# Designing a minibinder against ribosomal protein bL9

How can a small protein grip a helical surface where greasy leucines and alanines lie among charged and polar side chains? It must cover the nonpolar patches without burying charges that have no partner. The target here is large ribosomal subunit protein bL9 from Chlamydiales, and the binder has 67 residues. All structures and rankings below are predictions, with no binding measurements behind them.

Target sequence: MKQQLLLLEDVDGLGRSGDIVTARPGYVRNYLLPKSKAVIAGAGTLRLQAKLQEQRLLKAAADREESERLASELRDIVLEFQVRVDPDNNMYGSVTIADIIEAAAQKNIILTRKNFPHSHYAIKNLGKKTIPLRLKEEVTATLIVEVTSDSASLVESSTEQ

Starting binder: QSERRERRRRLRRVRAALIRLLARFLRKFEQALREAQAEEARREAREDIEEIRAKIAALEEANRADQ

The two are predicted to dock like this:
């Protein structure tokens, strides 16, 4: 027999805080209730549900505002990387997502791998690249990365003026 | 100027979303009141109805002030 439950927090594969869900009796008895992730739904929990859903809506609005601000801030910056190249201007390695996250952190911009649509992205060529980002609340943004050679000390770059 | 107007519009949208959410729960609490026979449950539903109505009124007043 499945019971209706009010989720007190987000539960992967089941729902978000404030949702009314059903689950198998064993899962309810051995995980959801003992771990305080849900309560049995009924008229006595309506006030709690309203509070949880209000908090969720306000958090989403705040997260969207933060994402819009971050997207605007990202339009104003360029992350610069100097890399080693061979005589044919081929990079010995690549600029990875981890490298980009670290560079953004040095400009006080906190990014995580969740912000990158592709989990295994690497820049393998010199030049300017525009990287799409996925921010909270369906906000998209772009990040500009410029990769240049660090061999300018051996041969003056044509752009060194 | 333009940025302040856009922030006000976003805030009005958030308040409108809150009003819609609270209105859904107001209807649920009103239904609970009609169905409750226990004096305790009836009292609690009336308190919740009054609280939500006050929140909606405050949000509606804020939106009128921002027009």
């Amino acid at each position: 027999m499945k019971q209706q439950l009010l989720l007190l927090e987000d539960v992967d594969g089941l729902g978000r805080s404030g949702d009314i869900v059903t689950a198998r009796p064993g899962y309810v008895r051995n995980y959801l209730l003992p771990k305080s992730k849900a309560v049995i739904a009924g008229a006595g929990t309506l006030r709690l549900q309203a509070k949880l859903q209000e908090q969720r809506l306000l958090k989403a609005a705040a997260d969207r505002e933060e994402s819009e601000r971050l997207a605007s801030e990202l339009r104003d910056i360029v992350l610069e990387f100097q890399v080693r190249v061979d005589p044919d201007n081929n990079m010995y390695g690549s600029v990875t997502i981890a490298d980009i996250i670290e560079a953004a952190a040095q400009k006080n911009i906190i990014l995580t791998r969740k912000n990158f649509p592709h989990s295994h992205y690497a820049i393998k060529n010199l030049g300017k690249k525009t990287i799409p980002l996925r921010l909270k609340e369906e906000v998209t943004a772009t990040l500009i990365v410029e990769v240049t050679s660090d061999s300018a000390s051996l041969v003056e770059s044509s752009t060194e003026q | 100027q333009s940025e302040r107007r856009e922030r006000r519009r976003r805030l009005r949208r958030v308040r409108a979303a809150l009003i819609r959410l609270l209105a859904r729960f107001l209807r649920k609490f009103e239904q609970a009141l009609r169905e409750a026979q226990a004096e305790e449950a009836r009292r609690e539903a009336r308190e919740d109805i009054e609280e939500i109505r006050a929140k909606i009124a405050a949000l509606e007043e804020a939106n009128r002030a921002d027009q």

Each variant is compared with the baseline, the best design up to that point. Mutations are always in the binder.

## Ala36Thr

Q: The starting design has no reliable placement on the target, so its loop residue Ala36 has no known partner. What does threonine do here?

A: The variant ranks better and becomes the baseline. Thr36 makes no lasting target contact, so any benefit is probably indirect.

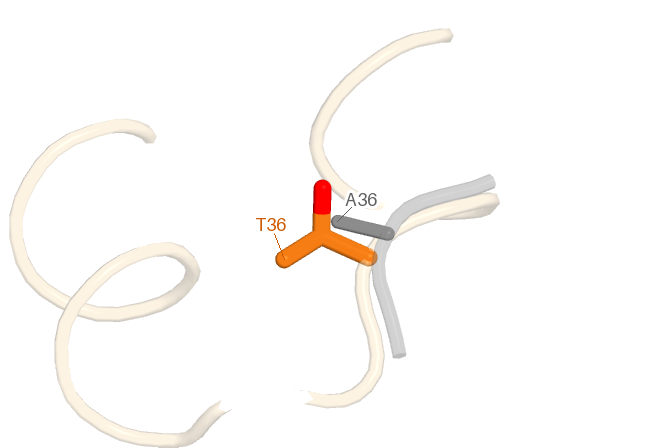
Ala36Thr, with the old side chain gray and the new one orange; target residues, blue in these close-ups, are too distant to appear. Only one of the repeated predictions is pictured each time, with dashes for its possible hydrogen bonds; the description keeps to bonds found in a majority of the models.

## Lys55His

Q: Lys55, in helix 2, forms a salt bridge with target Glu54. Can histidine stand in?

A: It ranks worse, and Lys55 stays. The binder no longer docks convincingly, perhaps because the shorter, mostly neutral histidine cannot replace the charge pair.

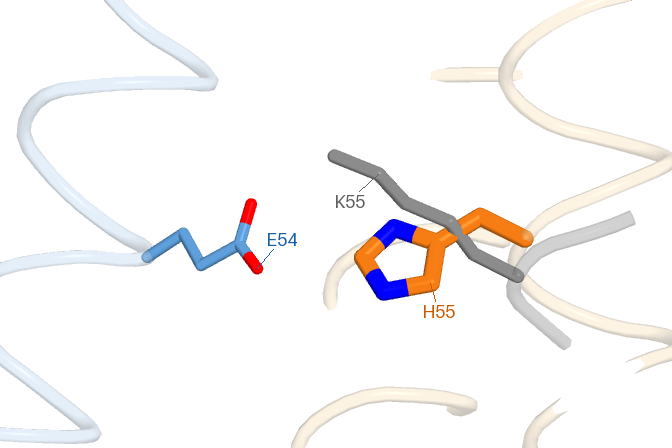
Lys55His beside target Glu54.

## Ala45Leu

Q: Ala45, in helix 2, has no persistent target contact. Does leucine matter here?

A: The design ranks far better, and Leu45 joins the baseline. It has no stable target contact either. Leucine might improve the binder's own packing, but the interface offers no explanation.

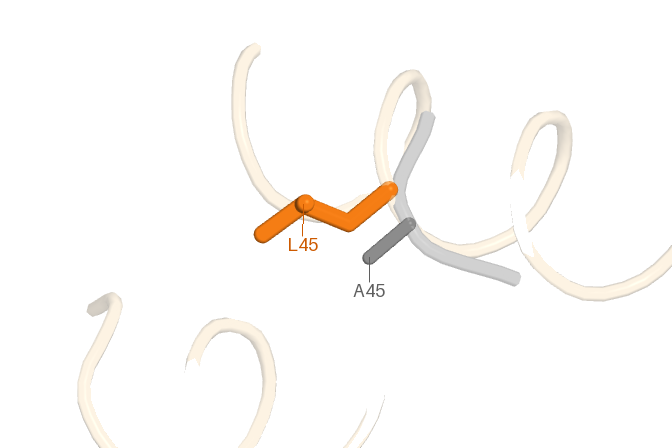
Ala45Leu, with no target residue nearby.

## Leu22His and Glu50Ala

Q: Leu22, in helix 1, only grazes target Glu54, while Glu50, in helix 2, has no regular target partner. How do these mutations fare together?

A: The pair ranks better, and both are kept. His22 rests against Glu54, while binder Ala50 still has no partner. Binder Arg10, Ala17 and Leu18 gain packing against target Arg64, Leu57 and Leu58, respectively. Helix 1 seems to seat more closely, though neither mutation can be credited alone.

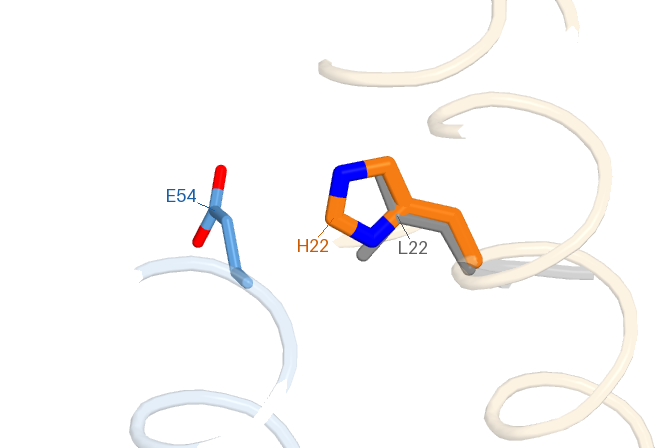
Leu22His next to target Glu54.

## Arg13Ala and Glu30Gln

Q: Neither Arg13 nor Glu30, both in helix 1, holds on to the target. What follows from removing their charges?

A: The ranking barely moves, and the baseline stands. Neither replacement engages the target, suggesting these charges matter little to the interface.

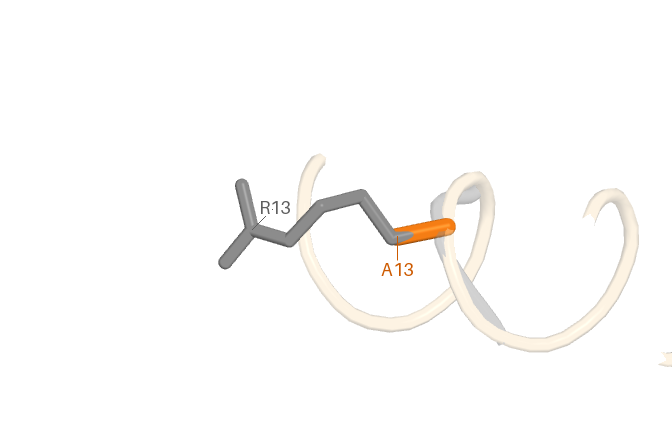
Arg13Ala, with no target residue in range.

## Arg10Gln and Phe25Ile

Q: In helix 1, Arg10 forms a salt bridge with target Glu65 and lies against Glu68 and the like-charged Arg64. Phe25 covers target Leu46, Gln49, Ala50 and Gln53. What happens when both change?

A: This variant ranks worse and is dropped. Gln10 hydrogen-bonds to Glu68, and Ile25 reaches only Ala50. Binder Glu3 loses its salt bridge with target Arg75, and His22 leaves Glu54. Lost charge pairing, lost ring coverage or both could be responsible.

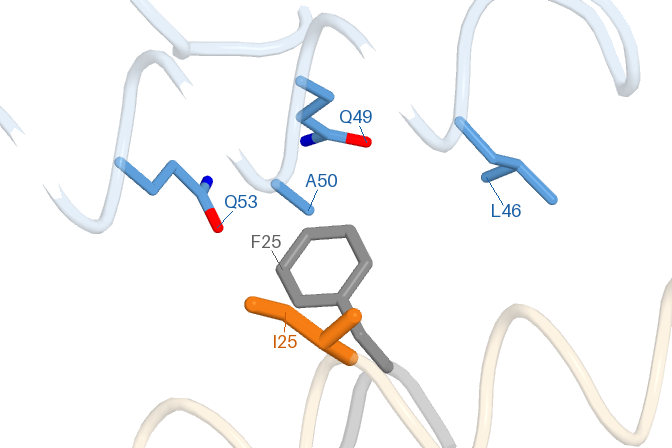
Phe25Ile with target Leu46, Gln49, Ala50 and Gln53.

## Glu44Gln

Q: Glu44, in helix 2, brushes target Arg47. How does its neutral counterpart compare?

A: The two rank about the same, so Glu44 remains. Gln44 packs against Arg47, but this contact apparently adds little.

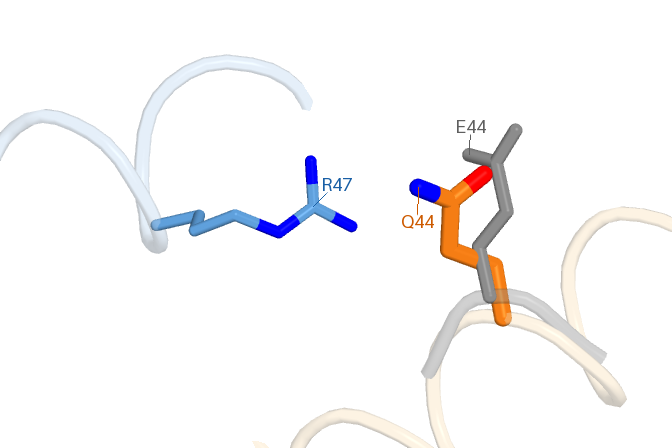
Glu44Gln near target Arg47.

## Glu35Gln

Q: Glu35, in helix 1, keeps no contact with the target. Does neutralizing it count?

A: The ranking is essentially unchanged, as is the baseline. Gln35 also finds no partner, which probably explains the indifference.

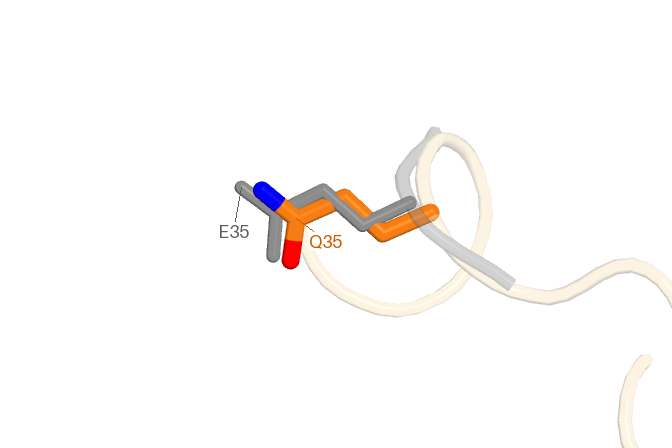
Glu35Gln, with no target residue close by.

## Val14Phe and Arg24Tyr

Q: In helix 1, Val14 sits against target Ala61, and Arg24 hydrogen-bonds to target Gln53. What do aromatic rings bring?

A: The variant ranks level with the baseline and is not adopted. Phe14 spreads over Leu57, Leu58 and Ala61, and binder Arg10 gains a salt bridge with target Glu68. However, Tyr24 loses hold of the target, and binder Leu18 leaves Leu58. Gains and losses may cancel.

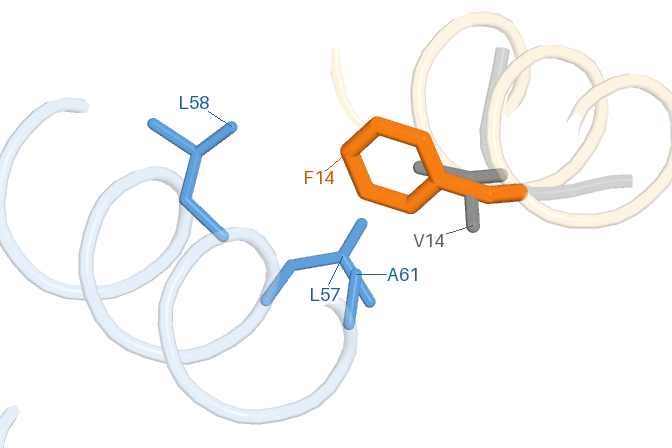
Val14Phe with target Leu57, Leu58 and Ala61.

## Arg4Ala

Q: Arg4, early in helix 1, has no consistent target partner. What if it is trimmed to alanine?

A: No real shift in rank follows, and Arg4 stays. Ala4 is likewise unengaged, so the long side chain seems dispensable.

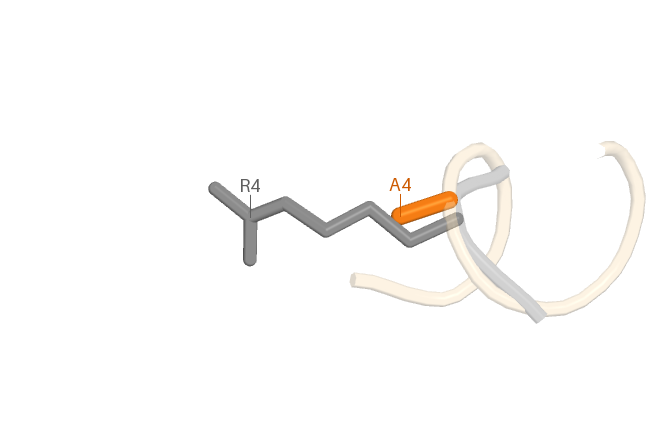
Arg4Ala, with no target residue near enough to draw.

## Phe25Val and Phe29Tyr

Q: Phe25 covers target Leu46, Gln49, Ala50 and Gln53, and Phe29, a turn further along helix 1, meets Leu46 and Arg47. How does changing both play out?

A: The result ranks far worse, and both phenylalanines stay. Val25 touches only Ala50, and Tyr29 only Leu46. Binder Leu18 shifts from target Leu58 to Glu54, His22 loses Glu54, and binder Glu51 gains a salt bridge with Arg47. Like isoleucine, valine is probably too small to replace the ring, though tyrosine's hydroxyl may also contribute.

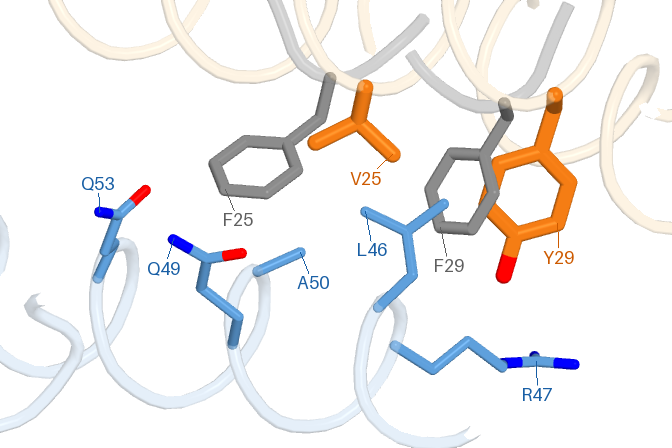
Phe25Val and Phe29Tyr with target Leu46, Arg47, Gln49, Ala50 and Gln53.

## Glu61Ala

Q: Binder Glu61, late in helix 2, forms no durable target contact. What does alanine change?

A: Very little: the variant ranks alongside the baseline, which is retained. The alanine makes no lasting contact either, consistent with a position outside the interface.

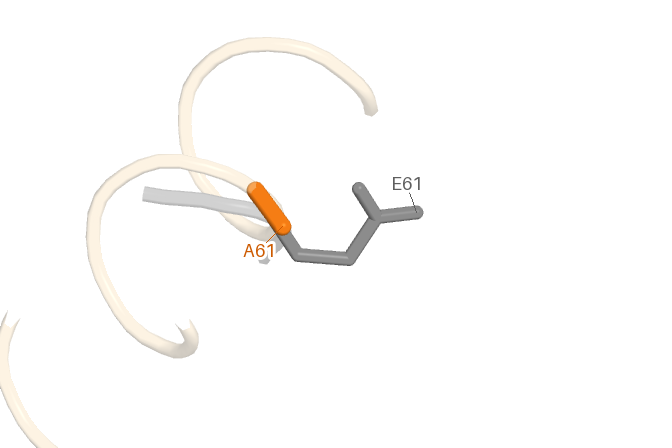
Glu61Ala, with no target residue in the vicinity.

## Arg10Lys and Leu21Tyr

Q: Arg10 meets target Arg64, Glu65 and Glu68, while Leu21, also in helix 1, lies on Gln53 and Glu54. How do lysine and tyrosine perform?

A: Together they rank far worse, and neither is kept. Lys10 preserves the Glu65 salt bridge but loses the packing, and binder Glu3 parts from target Arg75. Tyr21 retains leucine's contacts and adds Leu57. Lysine may lack arginine's broad tip, or tyrosine may be too bulky; the effects cannot be separated.

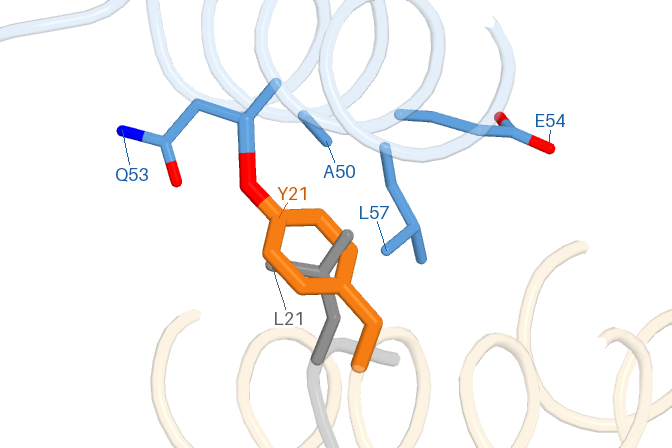
Leu21Tyr with target Ala50, Gln53, Glu54 and Leu57.

## Arg10Tyr

Q: What if Arg10 alone, with its Glu65 salt bridge and packing against target Arg64 and Glu68, becomes tyrosine?

A: Tyrosine ranks worse, so arginine stays. Tyr10 only hydrogen-bonds to the backbone of target Ala61. Arginine's combination of charge and packing, which glutamine and lysine also fail to reproduce, likely outweighs repulsion from Arg64.

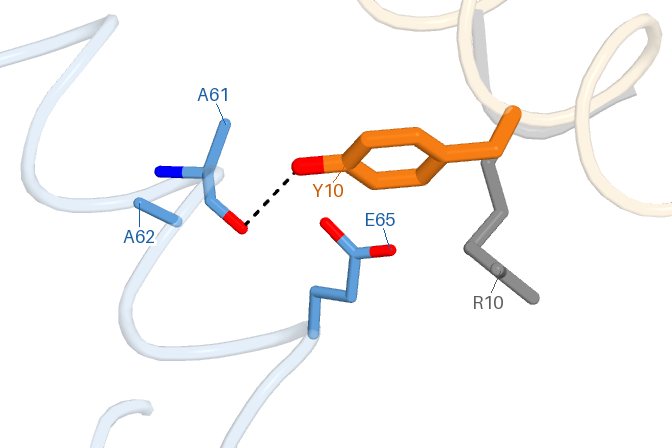
Arg10Tyr with target Ala61, Ala62 and Glu65, the old binder overlaid on the new pose.

## Asp48Ile

Q: Asp48, in helix 2, forms a salt bridge with target Arg47. What does a nonpolar side chain do there?

A: It ranks much the same and is not carried forward. Ile48 leans on Arg47, while binder Glu51 takes over the salt bridge, plausibly compensating.

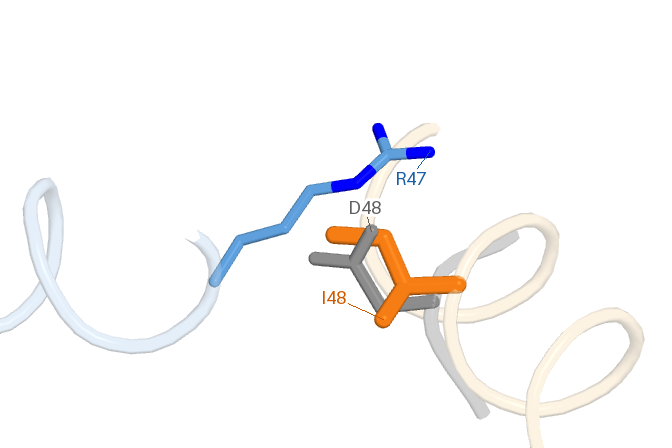
Asp48Ile beside target Arg47.

## Leu21Gln

Q: Leu21 rests on target Gln53 and Glu54. How does polar glutamine compare?

A: The ranking holds roughly steady, and Leu21 remains. Gln21 packs against Gln53 and hydrogen-bonds to the Glu54 backbone, while binder Ala17 loses target Leu57. The new bond may offset the lost packing.

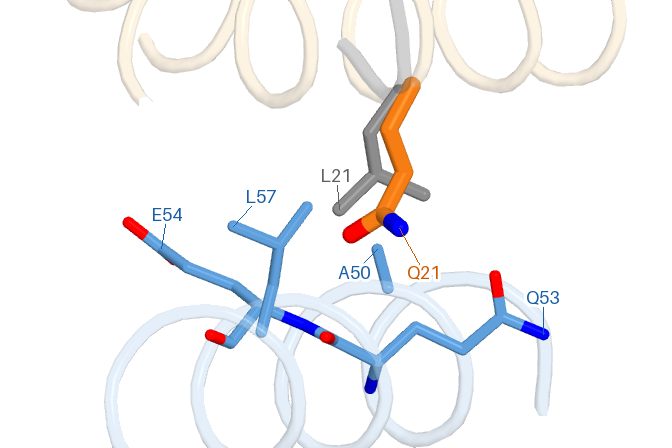
Leu21Gln with target Ala50, Gln53, Glu54 and Leu57.

## The resulting design

The best design carries Leu22His, Ala36Thr, Ala45Leu and Glu50Ala. It ranks far better than the start, and its interface is predicted with confidence.

Final binder: QSERRERRRRLRRVRAALIRLHARFLRKFEQALRETQAEEARRELREDIAEIRAKIAALEEANRADQ

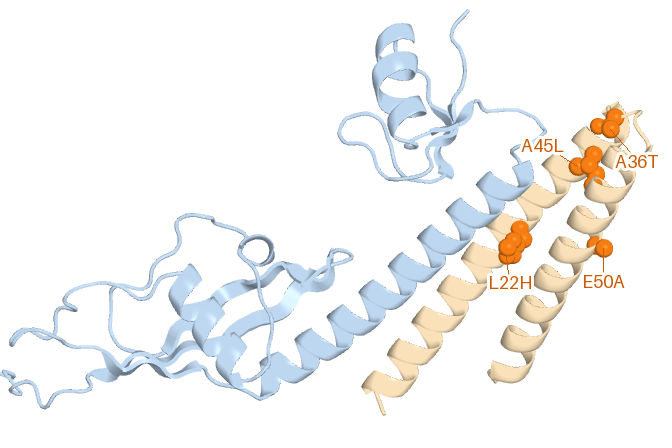
The final complex, with the target pale blue, the binder pale orange and the mutated side chains as orange spheres.

## What this target wants

The predictions favor a long binder helix laid along the target from Leu46 to Arg75. At one end, Phe25 and Phe29 cover the region around target Leu46, helped by Lys28. In the middle, nonpolar Val14, Ala17 and Leu18 meet target Leu57, Leu58 and Ala61. His22 rests on target Glu54, Arg24 hydrogen-bonds to Gln53, and position 21 accepts leucine or glutamine.

Charge pairs complete the interface: binder Glu3 with target Arg75, Arg10 with Glu65, Asp48 with Arg47, and Lys55 with Glu54. Asp48 appears replaceable, whereas the models prefer keeping Arg10 and Lys55. They also favor Thr36 and especially Leu45, although neither keeps contact with the target.

Avoid tyrosine at position 10 and histidine at 55. Be wary of smaller side chains at 25, glutamine or lysine at 10, and tyrosine at 21 or 29, though these ranked worse only in pairs. Removing charges away from the interface generally brings little predicted gain.